A nanobody against a UPF0033 domain protein from Thermosynechococcus

The surface that the nanobody covered on this small Thermosynechococcus protein, a member of the UPF0033 family, comprised a helix bearing both acidic and basic side chains, the loop leading into it, and neighbouring strands with exposed hydrophobic residues. All structures and effects on binding described here were predicted by computation, and none was measured.

The target sequence was: METLDLRGTPCPLNFVRTKLRLQQLPPQQPLEVWLDAGEPIEQVPDSLRMAGYEVLRIEPRQDYFALQVQRPA

The starting nanobody was: QVQLQESGGGLVQAGGSLRLSCAASGQTFSIYAMGWFRQAPGKEREFVALIFLRSGRTYYADSVQGRFTISRDNAETTVYLQMNSLKPEDTAVYYCAAYVRDPSGRRGEFAYWGQGTQVTVSS

This is the structural model for those sequences.
Amino acid sequence: METLDLRGTPCPLNFVRTKLRLQQLPPQQPLEVWLDAGEPIEQVPDSLRMAGYEVLRIEPRQDYFALQVQRPA
Amino acid sequence: QVQLQESGGGLVQAGGSLRLSCAASGQTFSIYAMGWFRQAPGKEREFVALIFLRSGRTYYADSVQGRFTISRDNAETTVYLQMNSLKPEDTAVYYCAAYVRDPSGRRGEFAYWGQGTQVTVSS
Repeated sequence: METLDLRGTPCPLNFVRTKLRLQQLPPQQPLEVWLDAGEPIEQVPDSLRMAGYEVLRIEPRQDYFALQVQRPA
Repeated sequence: QVQLQESGGGLVQAGGSLRLSCAASGQTFSIYAMGWFRQAPGKEREFVALIFLRSGRTYYADSVQGRFTISRDNAETTVYLQMNSLKPEDTAVYYCAAYVRDPSGRRGEFAYWGQGTQVTVSS
């Protein structure tokens, strides 16, 4: 699974970078994105859903959140 | 400065249900998210469920998706884990944990943990 580290990256740049990387992946290929607490983990998943991407899961890690997201079929 | 107390563990037959509770006390206004983790003998502790307290959004490990539900009491900082369709592989000590952000608000950790409650699922 490909990983994109966006810790330290503020909104909306983290959302834009996630979209750009997803556009380089086939449909239904998951991307794991690492996000900070606060605005990033609370807003990026919703923004991705509104843009038509599939948010598969969010998992807490030691000091960040892992978001798994993909393009729809 | 936050204390977590789990309850509701026990012995249950496969296919059964159990509801765990986690009561938080102390400086609970600082809690950003709450979660449940579990640890089976000889295994690493694993994530089970997470709830963000402001938004109410919930997330689950794949192994429990569709069977477990995390929720909270709006009046108090108490979090629940409803466990349905239990399987022997769900046998573990279940821990409640509270996520607190650092002063920057960008990072954090599960800084507070309960003592754990045993869940045993027999076949």

Residues are numbered sequentially along each chain, not by an antibody convention. At the outset, binder Y32 in CDR1 lay where the target's loop entered the helix, CDR2 faced target I41, D46, I58 and F65, and CDR3 reached target A37, P60, D63 and F65. Each variant was made from, and compared with, the best design so far, called the template.

The replacement R57S, in CDR2, made computed binding go down sharply. Binder R57 had formed a salt bridge with target D46, although it also lay close to the like charge of target R49. With serine, the nanobody could not be placed reliably. Losing the salt bridge may have outweighed any relief from repulsion in this setting.

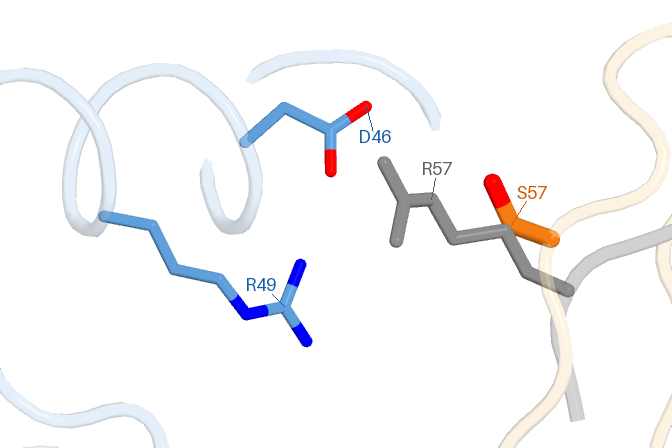
R57S is shown near target D46 and R49, with the old side chain gray, the new one orange and target residues blue. Dashes in these pictures mark polar contacts in a single prediction; some don't hold up in repeat predictions, and the text doesn't count them.

Y32A and F52Y together were predicted to be strongly deleterious. Binder Y32 had rested against target A37, G38 and E42, hydrogen bonding to E42 and the G38 backbone, while F52 in CDR2 lay on target I41 and F65. Alanine removed a ring from one site and tyrosine brought a hydroxyl to the other. No dependable pose emerged, and either change could have been responsible.

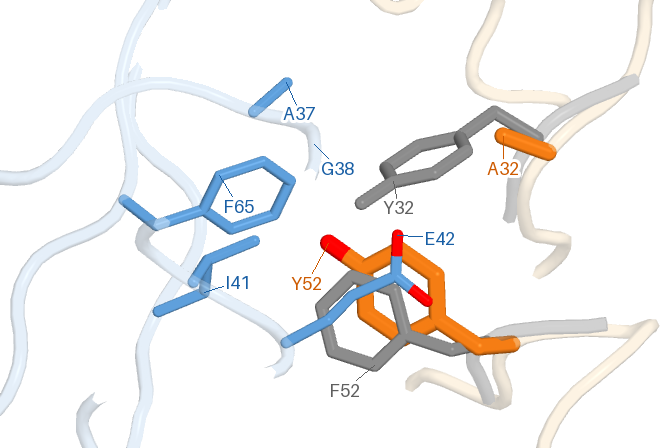
Y32A and F52Y are laid onto the template's pose, near target A37, G38, I41, E42 and F65.

With R101T, in CDR3, predicted affinity fell. The arginine had leaned on target A37, and the variant's position on the target was uncertain. A short, branched threonine may have lacked the reach to stand in for it.

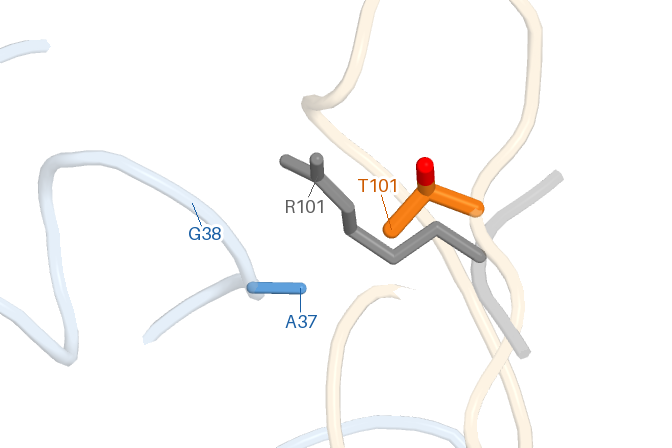
R101T is shown beside target A37 and G38.

A variant combining R57S with Y99L, in CDR3, was predicted to bind more tightly. Binder S57 hydrogen bonded to both target D46 and R49, as a neutral hydroxyl can by acting as donor and acceptor. L99 kept the tyrosine's contact with target F65 but gave up A37. Nearby, binder S55 gained a hydrogen bond to target D46, F52 reached target I58 and Y59 reached target V55. Binder Y32 lost its contact with A37 and its hydrogen bond to E42, and framework F47 left target E59.

Since R57S alone had been deleterious, the leucine made the difference when serine was present, perhaps by letting CDR2 settle differently against the helix. Y99L was not tried by itself. Both replacements were carried into the new template.

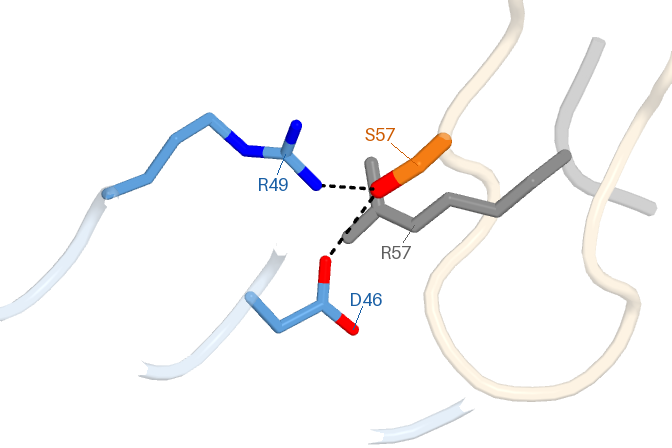
R57S is shown with target D46 and R49.

L99N lowered predicted affinity steeply. Asparagine is close to leucine in size but polar, and it only grazed target F65. Binder L50 picked up F65 and E109 met target D63, but Y32 left target G38, F52 left target E42, and S55 lost its bond to D46. An amide was probably a poor partner for the phenyl ring.

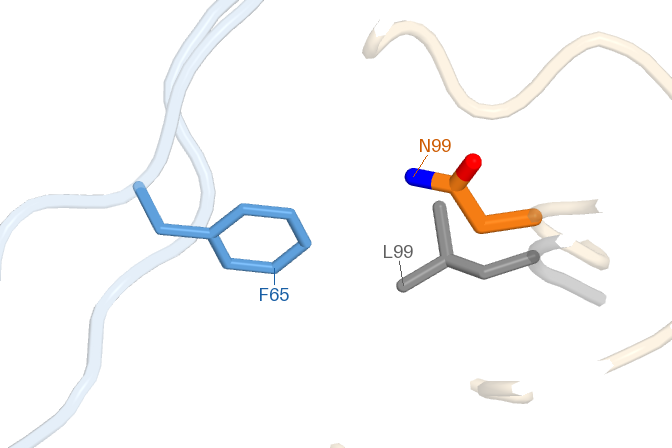
L99N is shown next to target F65.

After S57K, computed binding went far down. The serine had bridged target D46 and R49, and the lysine variant yielded no trustworthy pose. Lysine could in principle pair with D46, but it also returned a long, positive side chain to the neighbourhood of R49, which may have been the greater cost.

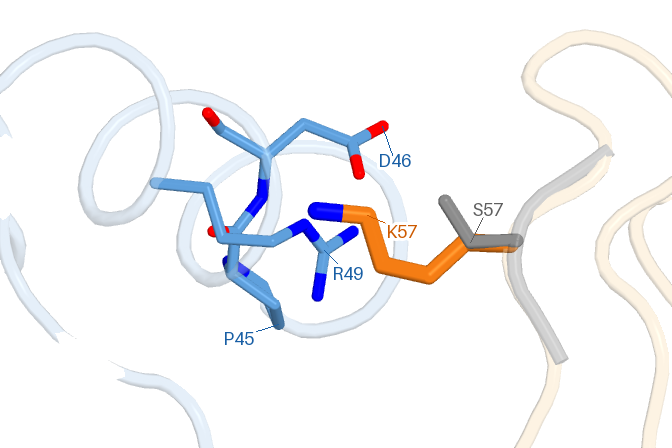
S57K is laid onto the template's pose, near target P45, D46 and R49.

The pair Y32W and L99A was predicted to bind much more weakly. Tryptophan spread across target A37, I41, E42 and F65, giving up the tyrosine's hold on G38, while A99 made no lasting contact. Binder R54 gained a salt bridge with target E42, but S55 and S57 lost their hydrogen bonds to the helix. The larger ring, the missing leucine or both may have displaced CDR2.

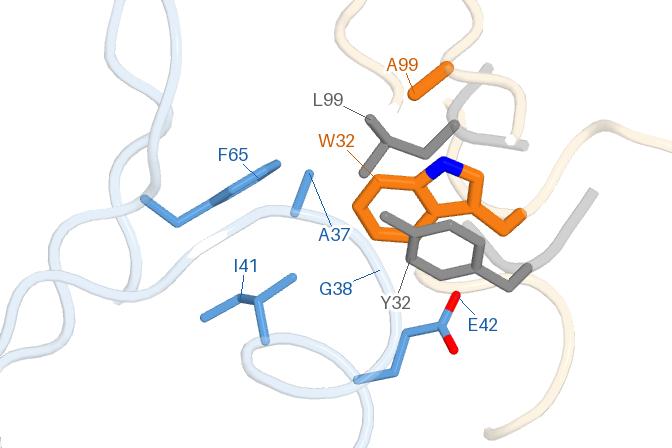
Y32W and L99A are shown with target A37, G38, I41, E42 and F65.

When S55I and S57P were introduced together in CDR2, predicted affinity fell a long way. I55 hardly reached target D46, and P57 lay against target R49 without a hydrogen bond. Binder R54 formed a salt bridge with D46, while Y32 lost target G38 and F52 lost target E42. Neither new side chain had a hydroxyl to offer the charged pair, a likely reason for the loss, though their shares could not be separated.

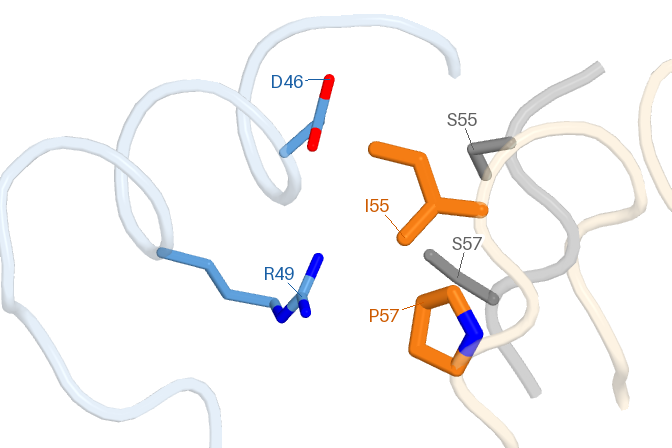
S55I and S57P are shown facing target D46 and R49.

Y32H was predicted to be highly deleterious. The tyrosine had covered target G38 and E42 and hydrogen bonded to the G38 backbone. Histidine kept an aromatic ring, though a smaller and more polar one that may have suited this patch less well. The complex was too uncertain to show its contacts.

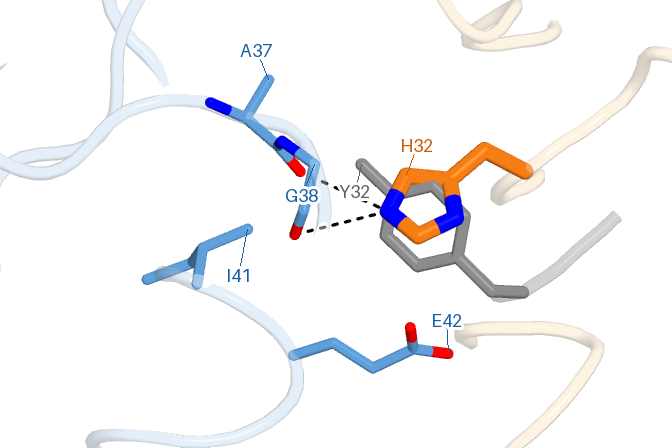
Y32H is shown near target A37, G38, I41 and E42.

F52W sent computed binding sharply down. In the template, the phenylalanine sat among target I41, E42 and I58, between helix and strand. No reliable arrangement was found with tryptophan, whose double ring may have been too large for that space.

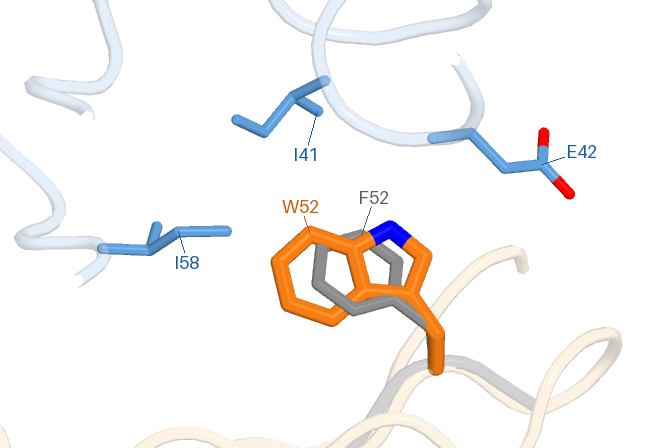
F52W is laid onto the template's pose, among target I41, E42 and I58.

Y59L in CDR2, together with R106K in CDR3, produced a large fall in predicted affinity. Binder Y59 had hydrogen bonded to target R49 and lain along target V55, R57 and I58, whereas R106 had only brushed target A37. The variant could not be placed with confidence. Removal of the well-engaged tyrosine was the likelier cause, but this pair did not establish it.

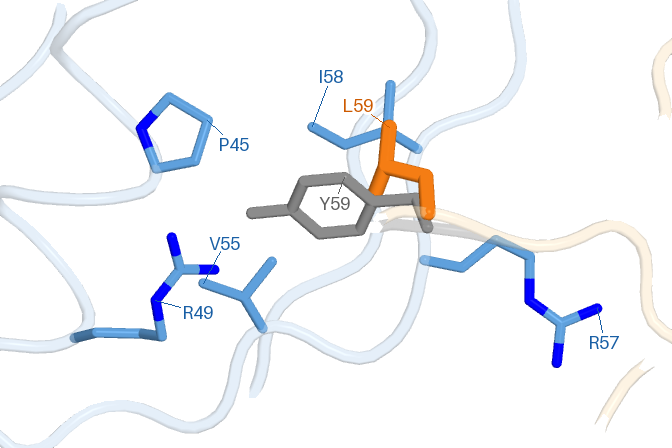
Y59L is laid onto the template's pose, near target P45, R49, V55, R57 and I58.

With Y32I, computed binding went up. Isoleucine kept the contacts with target G38 and E42 without the hydrogen bond to the G38 backbone, which was evidently dispensable. Binder L50 gained target F65, and G105 in CDR3 formed a backbone-to-backbone hydrogen bond with target E39, although F52 left target I58 and Y59 left target V55. Considered alongside histidine, this suggested that the site favored nonpolar surface, and that a compact side chain let CDR3 approach the helix. Y32I joined R57S and Y99L in the template.

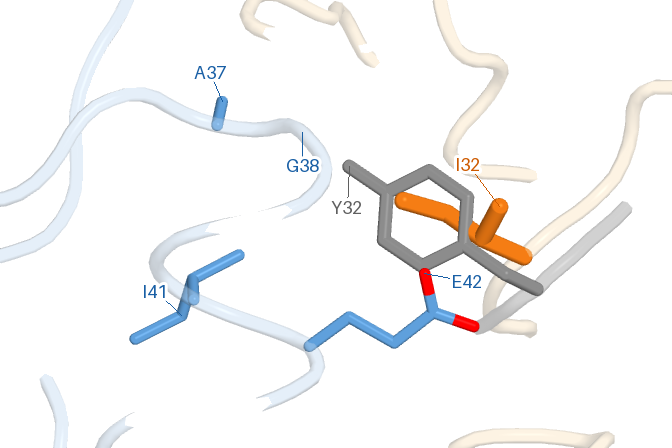
Y32I is shown with target A37, G38, I41 and E42.

The CDR3 double replacement R101Y and R106K was predicted to bind far more weakly. In this template, binder R101 formed a salt bridge with target E42. Tyrosine substituted a neutral hydrogen bond and lay on target G38. R106 had skimmed target P10 and the stretch from D36 to P40, whereas lysine skimmed only A37. The backbone bond between binder G105 and target E39 disappeared, suggesting that the loop had shifted.

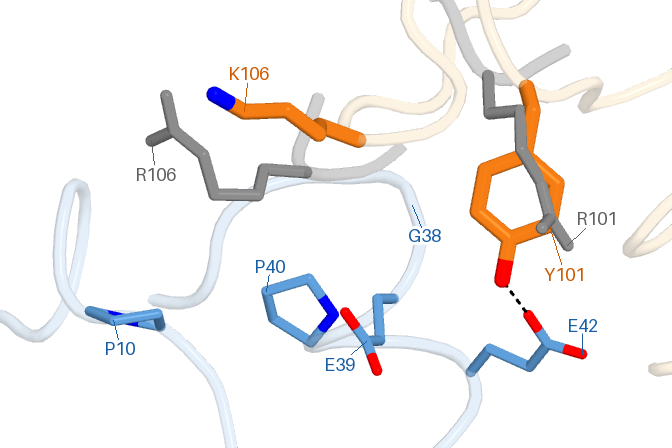
R101Y and R106K are shown with target P10, G38, E39, P40 and E42.

On its own, R101Y made predicted affinity fall steeply. The tyrosine lay against target G38 and E42 and hydrogen bonded to E42, but the G105 backbone bond was again lost, as was the contact of binder L50 with target F65. This replacement was therefore enough for a large loss without R106K. As with threonine earlier, an uncharged residue served less well, probably because arginine's flexible reach and positive charge suited this acidic end of the helix.

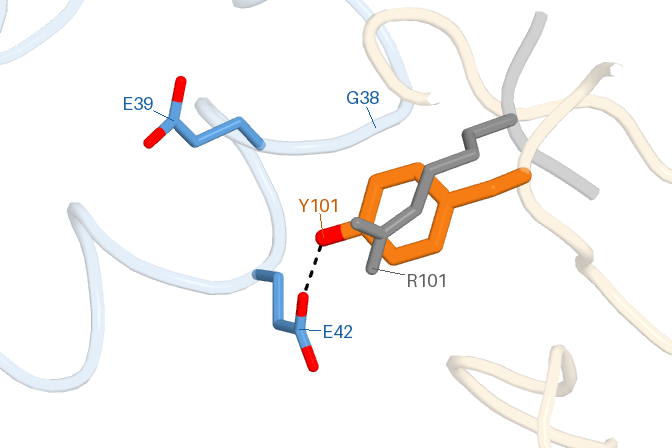
R101Y is shown beside target G38, E39 and E42.

For S55L combined with G108R, in CDR3, computed binding went down heavily. Leucine touched target D46 but could not hydrogen bond to it as serine had, and R108, like the glycine, remained at the fringe of target A37 and D63. Binder R54 paired with D46, F52 regained target I58 and Y59 regained target V55. Against this, I32 left target G38, L50 left F65 and F52 left E42. A nonpolar residue beside the carboxylate was a plausible cause, as was a less flexible CDR3 without its glycine.

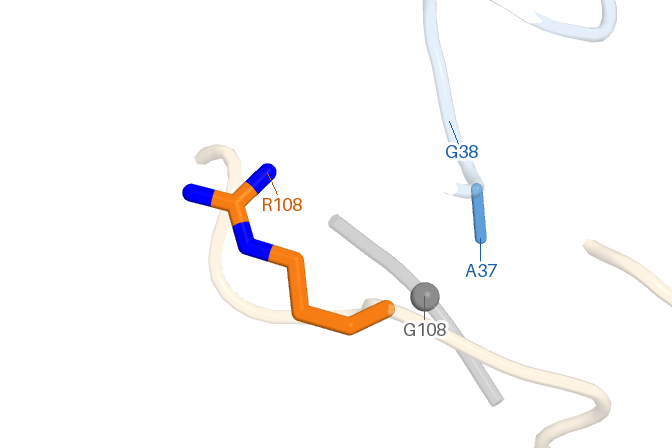
G108R is shown near target A37 and G38.

S57P alone was predicted to be severely deleterious. Proline made only glancing contact with target D46 and R49, where serine had hydrogen bonded to both. The missing hydroxyl probably accounted for the result, although proline's constraint on the backbone could have contributed.

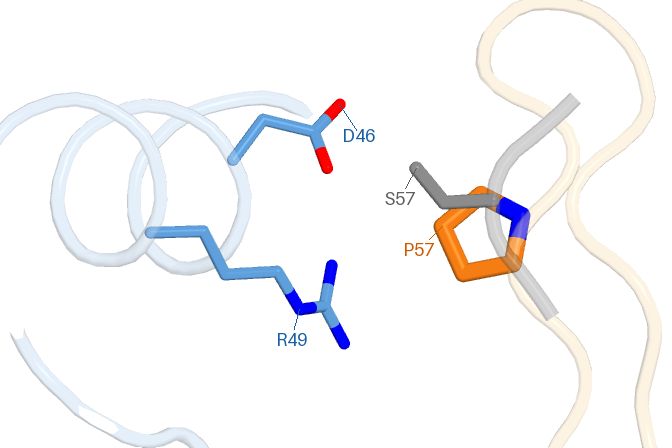
S57P is shown with target D46 and R49.

The Y59V variant was predicted to bind much more weakly. Valine preserved the contact with target I58 but could not make the tyrosine's hydrogen bond to target R49. Binder S55 also lost its bond to D46, and framework F37 lost target P60. The tyrosine appeared to do two jobs, covering the strand and linking to the helix, of which valine managed only the first.

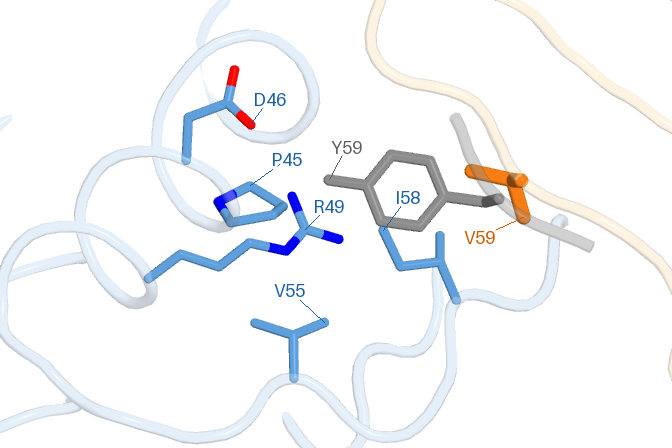
Y59V is shown with target P45, D46, R49, V55 and I58.

The best design overall carried Y32I, R57S and Y99L. It was predicted to bind far more tightly than the starting nanobody, and its interface was modelled with confidence.

Its sequence was: QVQLQESGGGLVQAGGSLRLSCAASGQTFSIIAMGWFRQAPGKEREFVALIFLRSGSTYYADSVQGRFTISRDNAETTVYLQMNSLKPEDTAVYYCAALVRDPSGRRGEFAYWGQGTQVTVSS

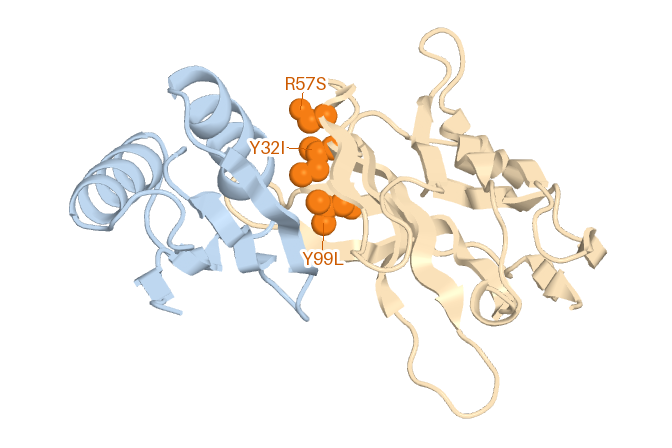
The final complex is shown with the target pale blue, the binder pale orange and the side chains that differ from the start as orange spheres.

Taken together, the predictions favored nonpolar side chains of moderate size on the target's uncharged surfaces: binder I32 on target G38 and the stem of E42, F52 against target I41 and E42, and L99 on target F65. Binder L50, F110 and framework F37 and F47 completed the cover over target F65 and P60, but were never varied. The charged pair of target D46 and R49 was best met by hydroxyls from binder S55, S57 and Y59, with S57 favored only in the company of L99 and the role of S55 inferred from double replacements. Binder R101 supplied a salt bridge to target E42, supported by the G105 backbone bond to target E39 and a salt bridge between framework D62 and target R57.

The predictions argued against histidine at binder position 32, tryptophan at 52, asparagine at 99, lysine or proline at 57, and removal of Y59 or R101. New contacts did not reliably compensate when the hydrogen bonds to the target's helix were lost.